# A nanobody against a HicB family antitoxin

The target was a type II toxin-antitoxin system HicB family antitoxin.

Target sequence: MVDQYSIRIHIEEVENGQYLATSDEIPGLIAQGRTIEEAMEIAHDVARRLLESYKEHGDPLPDGLRRAKPGIDLDIAVTA

Starting nanobody, numbered sequentially rather than by an antibody scheme: QVQLQESGGGLVQAGGSLRLSCAASGTLSSFVVSGWYRQAPGKEREFVATITSSGRTLYADSVKGRFTISRDNAKNTVYLQMNSLKPEDTAVYYCAVLGSDGTYDFEDYAYWGQGTQVTVSS

Computed backbone of the complex, before any changes:
């Protein structure tokens, strides 16, 4: 049984056609990728590492962080 | 090579204000993220604030409402206005920027300044 959290990510296109991912819920989460999909993947890895660090050091989780819901609806970006 | 020059640090009484500046120069023509981190003695470096190239700002909970980050694109300079300063804001403040090159993680791939000391006395 694992703890899962829902984290809202903001992705915006930046110069050179790359995508920057940030999160209001984890303000130190900053990741950049060549596509929206890659930015999401890197952001997920960064978020996982930050949450692991909070647990390891006994730090409180960021305000507003919520457990993942049993079911979710998602829009996905597809590169063609 | 990118060079970052921080200024504006110093000693201030609690409740006071300081404005930090970070001027960037070198081979990068633009930055997609500029920001400030800080490190108090004996503590890990912590996130303070960032501003993206689109103007989106993000703040650590501990500084929201008191600190304001801004950027002057013409001068390639980022600022941190620090108001209502508290003794717990005492730290070395580091400027950091991320260029438009592909990277995985801001903290590992950003260019960092040497830091400027901010000391808030009670």

All structures here were computed, so every effect on binding is a prediction and not a measurement.

## The middle of CDR3

The T103F form of the binder was predicted to grip the target about as tightly as the starting sequence, which remained the parent. Thr103 in CDR3 had only grazed the target's Gln32 and Ile42, and phenylalanine grazed Gln32 alone. A large aromatic ring usually helps when it has a surface to lie against, and here it apparently found none.

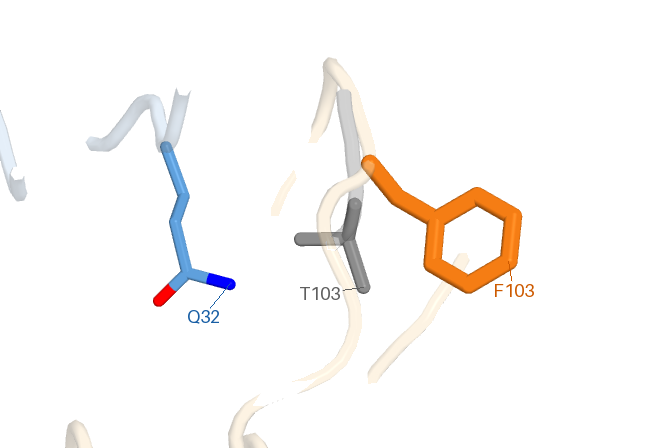
T103F beside the target's Gln32, with the old side chain in gray, the new one in orange and target residues in blue. The close-ups each come from a single predicted structure, whose polar contacts are dashed; the description keeps to bonds found in a majority of the models.

With Y104G in place, the binder outperformed the parent sequence in the prediction, and this variant became the new parent. Tyr104 had rested against Ile42 on a target helix. Glycine gave up that contact but formed a backbone-to-backbone hydrogen bond with the target's Gln32, while the binder's Gly102 and Thr103 gained hydrogen bonds to the target's Gln18. Removing the side chain probably let the loop settle closer to the target's strands.

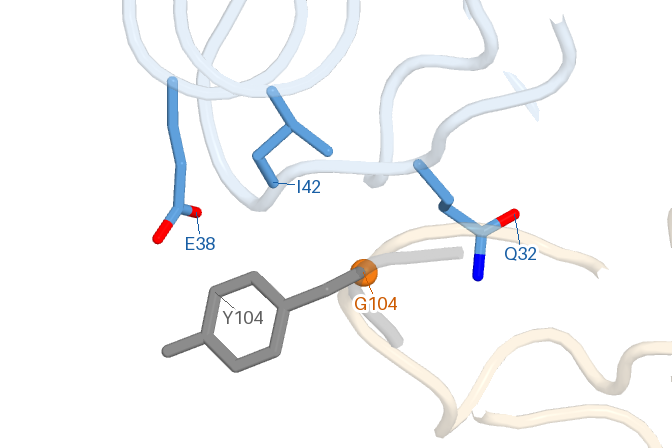
Y104G with the target's Gln32, Glu38 and Ile42.

By the model's reckoning, the T103V variant was about as good a binder as the parent sequence, and it was not kept. Valine resembles threonine in shape but lacks its hydroxyl. It lost the hydrogen bond to the target's Gln18 and leaned on the target's Arg34 instead. A hydrogen bond between the binder's framework Glu44 and the target's His57 also disappeared. Together with T103F, this suggested that position 103 was fairly permissive.

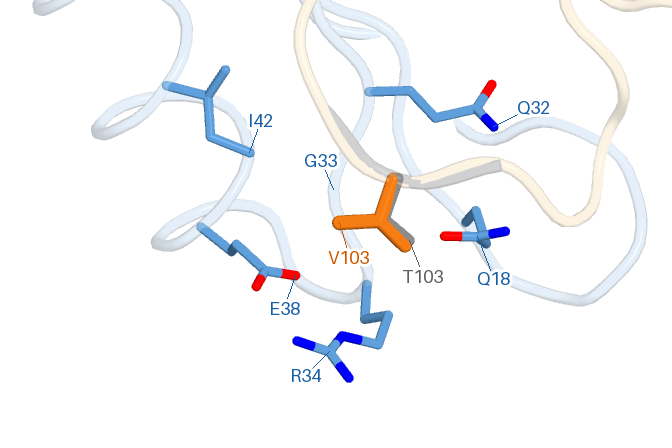
T103V among the target's Gln18, Gln32, Gly33, Arg34, Glu38 and Ile42.

## The three loops and the target's strands

Where R56K was made in CDR2, predicted affinity fell steeply, and the parent sequence stood. Arg56 had lain against the target's His10, hydrogen-bonded to its Thr22 and formed a salt bridge with its Asp24. With lysine, the model could not place the binder reliably. Lysine keeps the positive charge, so the site probably depended on arginine's longer reach and flat guanidinium group, which can serve several partners at once.

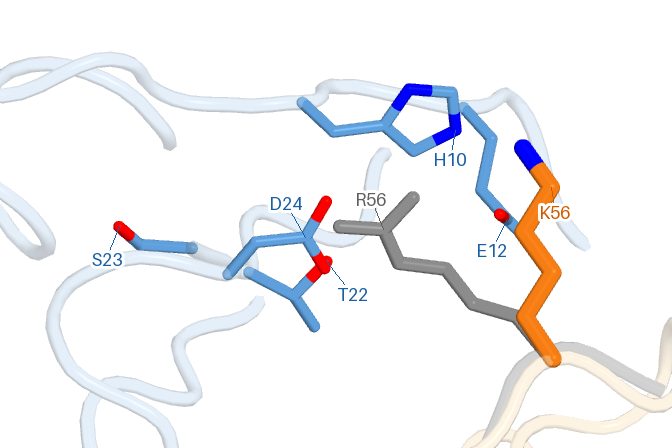
R56K overlaid on the parent's pose, with the target's His10, Glu12, Thr22, Ser23 and Asp24.

G102L was essentially neutral for predicted binding and was set aside. This CDR3 position hydrogen-bonded through its backbone to the target's Gln18 and Gln32, and leucine preserved both bonds, although the binder's Ser100 lost one to the target's Asn16. Backbone contacts can survive a substitution provided the new side chain has room, as it seemed to here.

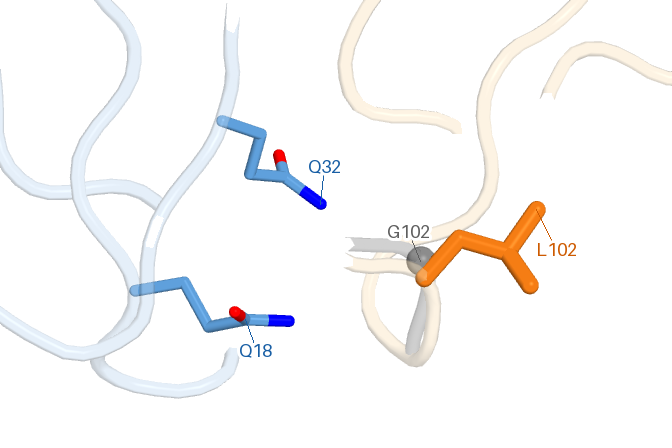
G102L with the target's Gln18 and Gln32.

The S29Q form of the binder was expected to hold the target about as tightly as the parent sequence, which was retained. Ser29 in CDR1 had only brushed the target's Glu15, and glutamine made no lasting contact. The position appeared too peripheral for this exchange to matter.

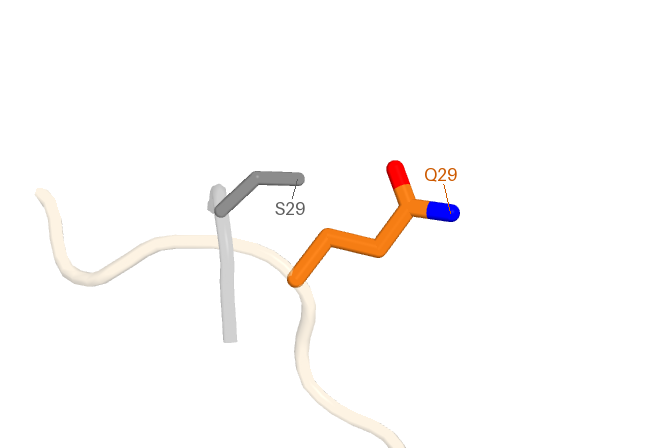
S29Q, with no target residue close enough to be drawn.

With L98A in place, the modelled binder far outperformed the parent sequence and replaced it. Leu98, near the start of CDR3, had pressed against the target's Gln32, whereas alanine had no persistent contact. In exchange, the binder's Ser100 gained a backbone hydrogen bond to Gln32 and its Tyr109 packed against the same residue, while its Val32 lost contact with the target's Leu20. The leucine may have been keeping the rest of the loop from a better fit, so a residue that touches the target is not necessarily helping.

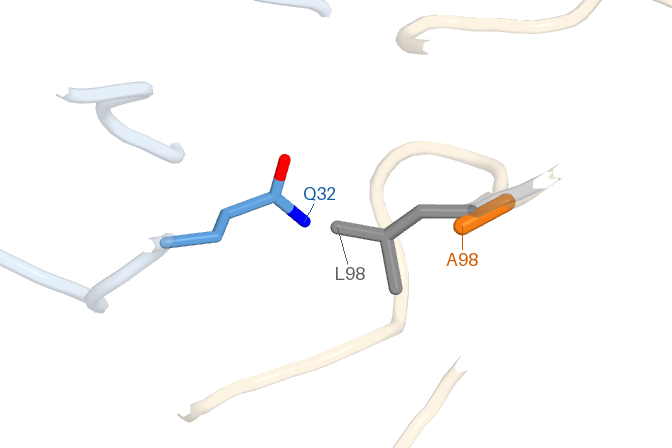
L98A beside the target's Gln32.

By the model's reckoning, the S54E variant was a much weaker binder than the parent sequence, and it was dropped. Ser54 in CDR2 had hydrogen-bonded to the target's Glu12, and with glutamate no dependable binding pose emerged. Replacing a small hydrogen-bond donor with a longer acid probably set two negative charges against each other.

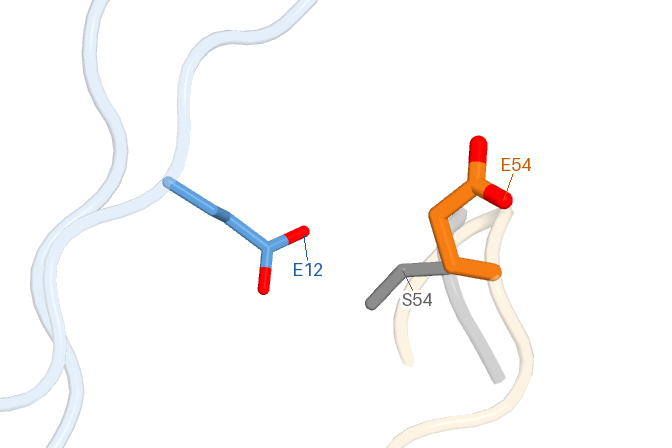
S54E overlaid on the parent's pose, next to the target's Glu12.

Where T50S+E107R was made, computed affinity climbed, and both substitutions were carried forward. In CDR2, Thr50 had packed against the target's Ile30, which serine only skimmed. In CDR3, Glu107 had made no regular contact, and arginine just reached the target's Leu50. The binder's Glu44 also came to rest on the target's His57. These modest changes did not clearly explain the gain, and neither substitution was tested alone.

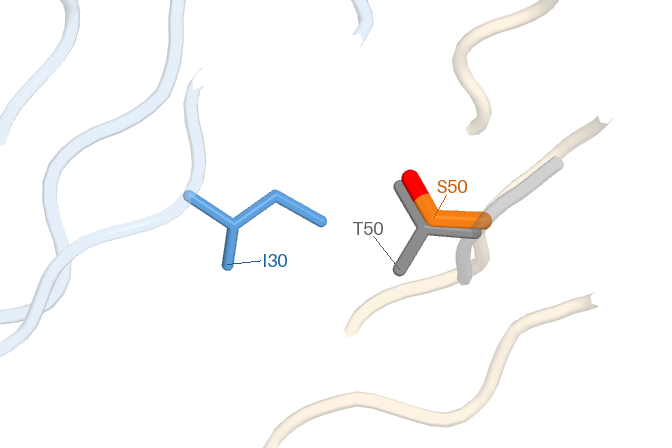
T50S beside the target's Ile30.

R56Y was a predicted loss for binding, leaving the parent sequence unchanged. Tyrosine made only glancing contact with the target's Thr22 and Asp24, without arginine's hydrogen bond, salt bridge or packing on the target's His10. The penalty was milder than lysine's had been on an earlier parent, but neither a flat ring nor a charge alone appeared to replace a side chain that is both flat and charged.

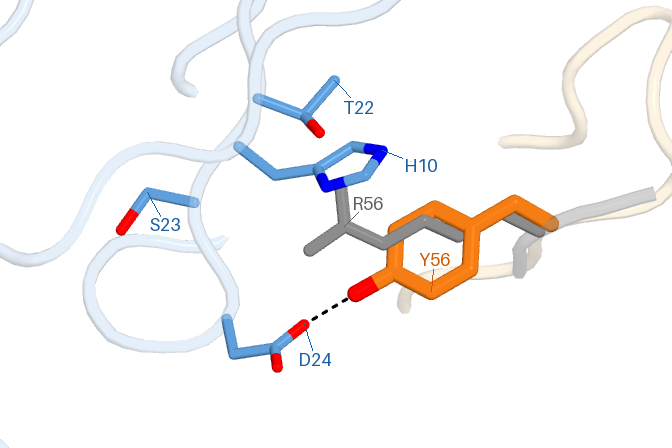
R56Y with the target's His10, Thr22, Ser23 and Asp24.

## CDR3 and the arginine of CDR2

The G104D form of the binder was predicted to grip far less tightly than the parent sequence and was discarded. Gly104 had shared a backbone hydrogen bond with the target's Gln32, but with aspartate the model found no convincing arrangement of the complex. A side chain probably crowded this close approach, and a negative charge near the target's Glu38 may have added to the cost.

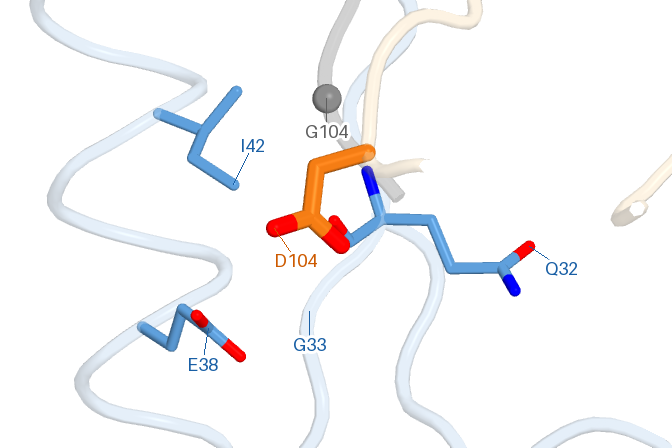
G104D with the target's Gln32, Gly33, Glu38 and Ile42.

With R56K+D105E in place, the binder fell far short of the parent sequence in the prediction, and neither substitution was kept. In the parent, Arg56 engaged the target's His10, Thr22 and Asp24, and Asp105 in CDR3 sat against the target's Val46. The variant could not be positioned with confidence. R56K alone had already had this effect, so the result said little about D105E.

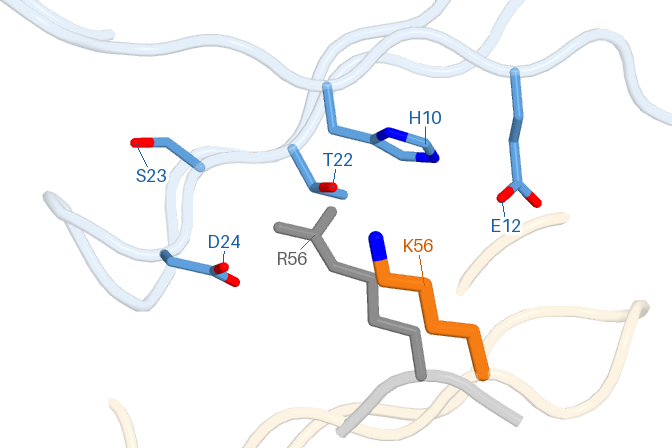
R56K with the target's His10, Glu12, Thr22, Ser23 and Asp24.

By the model's reckoning, the G99L+G104H variant bound much more weakly than the parent sequence, which stayed. Both CDR3 glycines lost their backbone hydrogen bonds to the target's Gln32. Leucine merely grazed that residue, and histidine brushed the target's Ile30, Ala31 and Gln32. The binder's Tyr109 and Glu44 lost their packing on the target's Gln32 and His57, respectively, although its Thr52 gained a hydrogen bond to the target's Glu12. Added bulk probably displaced the loop, but the blame could not be divided between the substitutions.

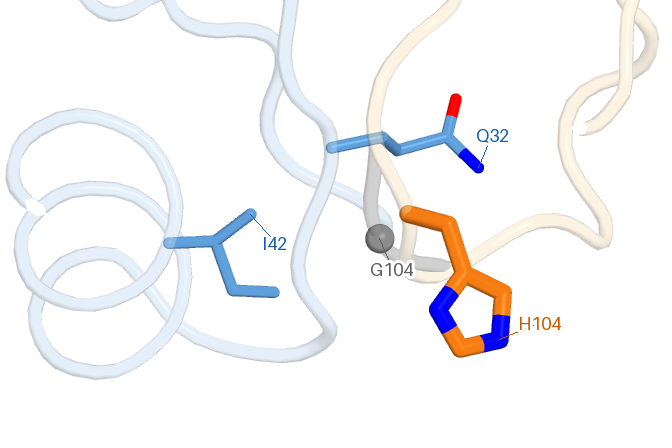
G104H with the target's Gln32 and Ile42.

Where R56A+T103S was made, predicted affinity dropped sharply, and the parent sequence was retained. No reliable pose was found. Alanine removed the group that had engaged the target's His10, Thr22 and Asp24, whereas Thr103 had made only light contacts, around the target's Gln18, Gln32 and Ile42 among others. Earlier variants pointed to position 56 as the likelier cause, though this pair could not prove it.

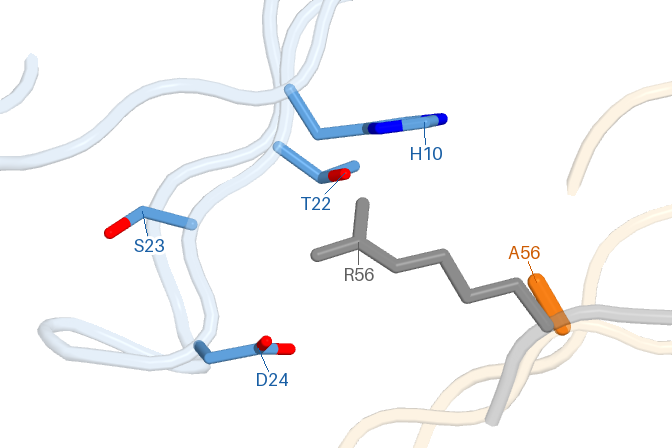
R56A overlaid on the parent's pose, with the target's His10, Thr22, Ser23 and Asp24.

G104Q was a large loss for modelled binding and was not adopted. Glutamine kept the backbone hydrogen bond to the target's Gln32, but the binder's Gly99 and Gly102 lost theirs to the target's Gln32 and Gln18, respectively. New contacts from the binder's Ser100 to the target's Asn16, and from Tyr109 to Gln32, did not compensate. Glycine's advantage therefore seemed to lie in how it let the whole loop sit, beyond any single bond.

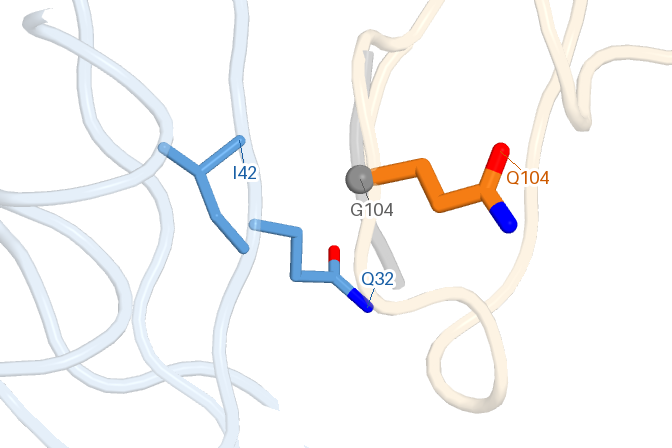
G104Q with the target's Gln32 and Ile42.

The D105I form of the binder was predicted to hold the target far less tightly than the parent sequence, and it was rejected. Isoleucine packed against the target's helical Val46 just as aspartate had, while the binder's Glu44 lost its packing on the target's His57. These contacts did not explain so large a loss. Aspartate may have shaped the loop or complemented the target's nearby Arg49, although no salt bridge was seen.

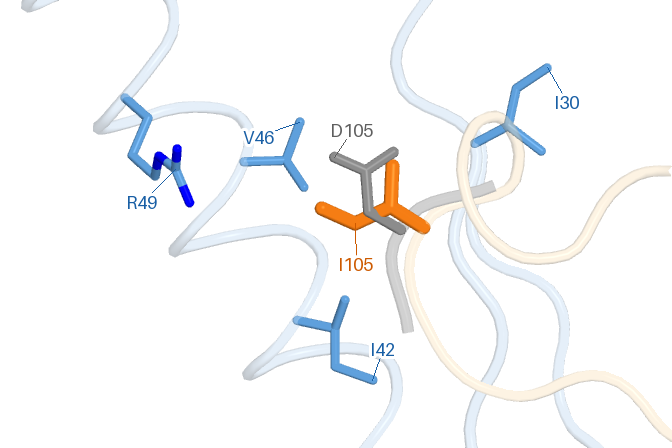
D105I with the target's Ile30, Ile42, Val46 and Arg49.

## The whole interface

The best design carried T50S+L98A+Y104G+E107R. It had a confidently modelled interface and was predicted to bind far better than the starting nanobody.

Final sequence: QVQLQESGGGLVQAGGSLRLSCAASGTLSSFVVSGWYRQAPGKEREFVASITSSGRTLYADSVKGRFTISRDNAKNTVYLQMNSLKPEDTAVYYCAVAGSDGTGDFRDYAYWGQGTQVTVSS

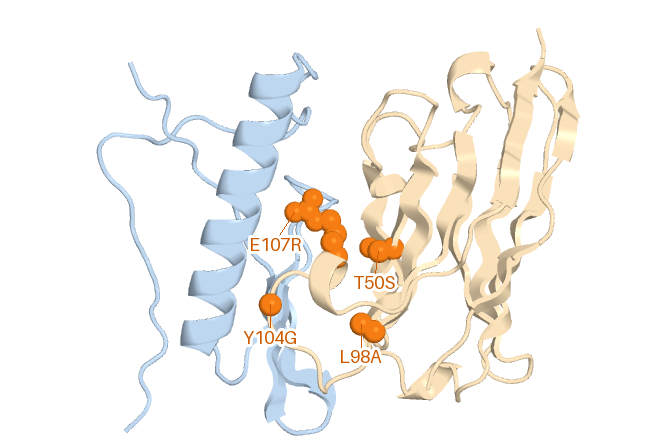
The final complex, with the target in pale blue, the binder in pale orange and side chains that differ from the start as orange spheres.

The predictions favored a CDR3 whose backbone lay close against the target's Gln18, Ile30 and Gln32, hydrogen-bonding through binder positions 99, 100, 102, 104 and 106. That fit went with alanine at 98 and glycine at 104, and with Tyr109 resting on Gln32. In CDR2, they favored arginine at 56 for the target's His10, Thr22 and Asp24, and a small hydrogen-bond donor, serine, at 54 for its Glu12. The binder's Val32, Val33, Phe47 and Phe106 supplied nonpolar packing across the target's Val14, Leu20, Pro27, Gly28 and Ile30, though they were never varied. Ser50 and Arg107 were supported only as a pair.

Binder positions 29, 102 and 103 tolerated the single substitutions tried without gaining from them. The predictions argued against replacing Arg56, even with lysine, placing an acid opposite the target's Glu12, trading Asp105 for isoleucine, or putting any of the tested side chains at position 104.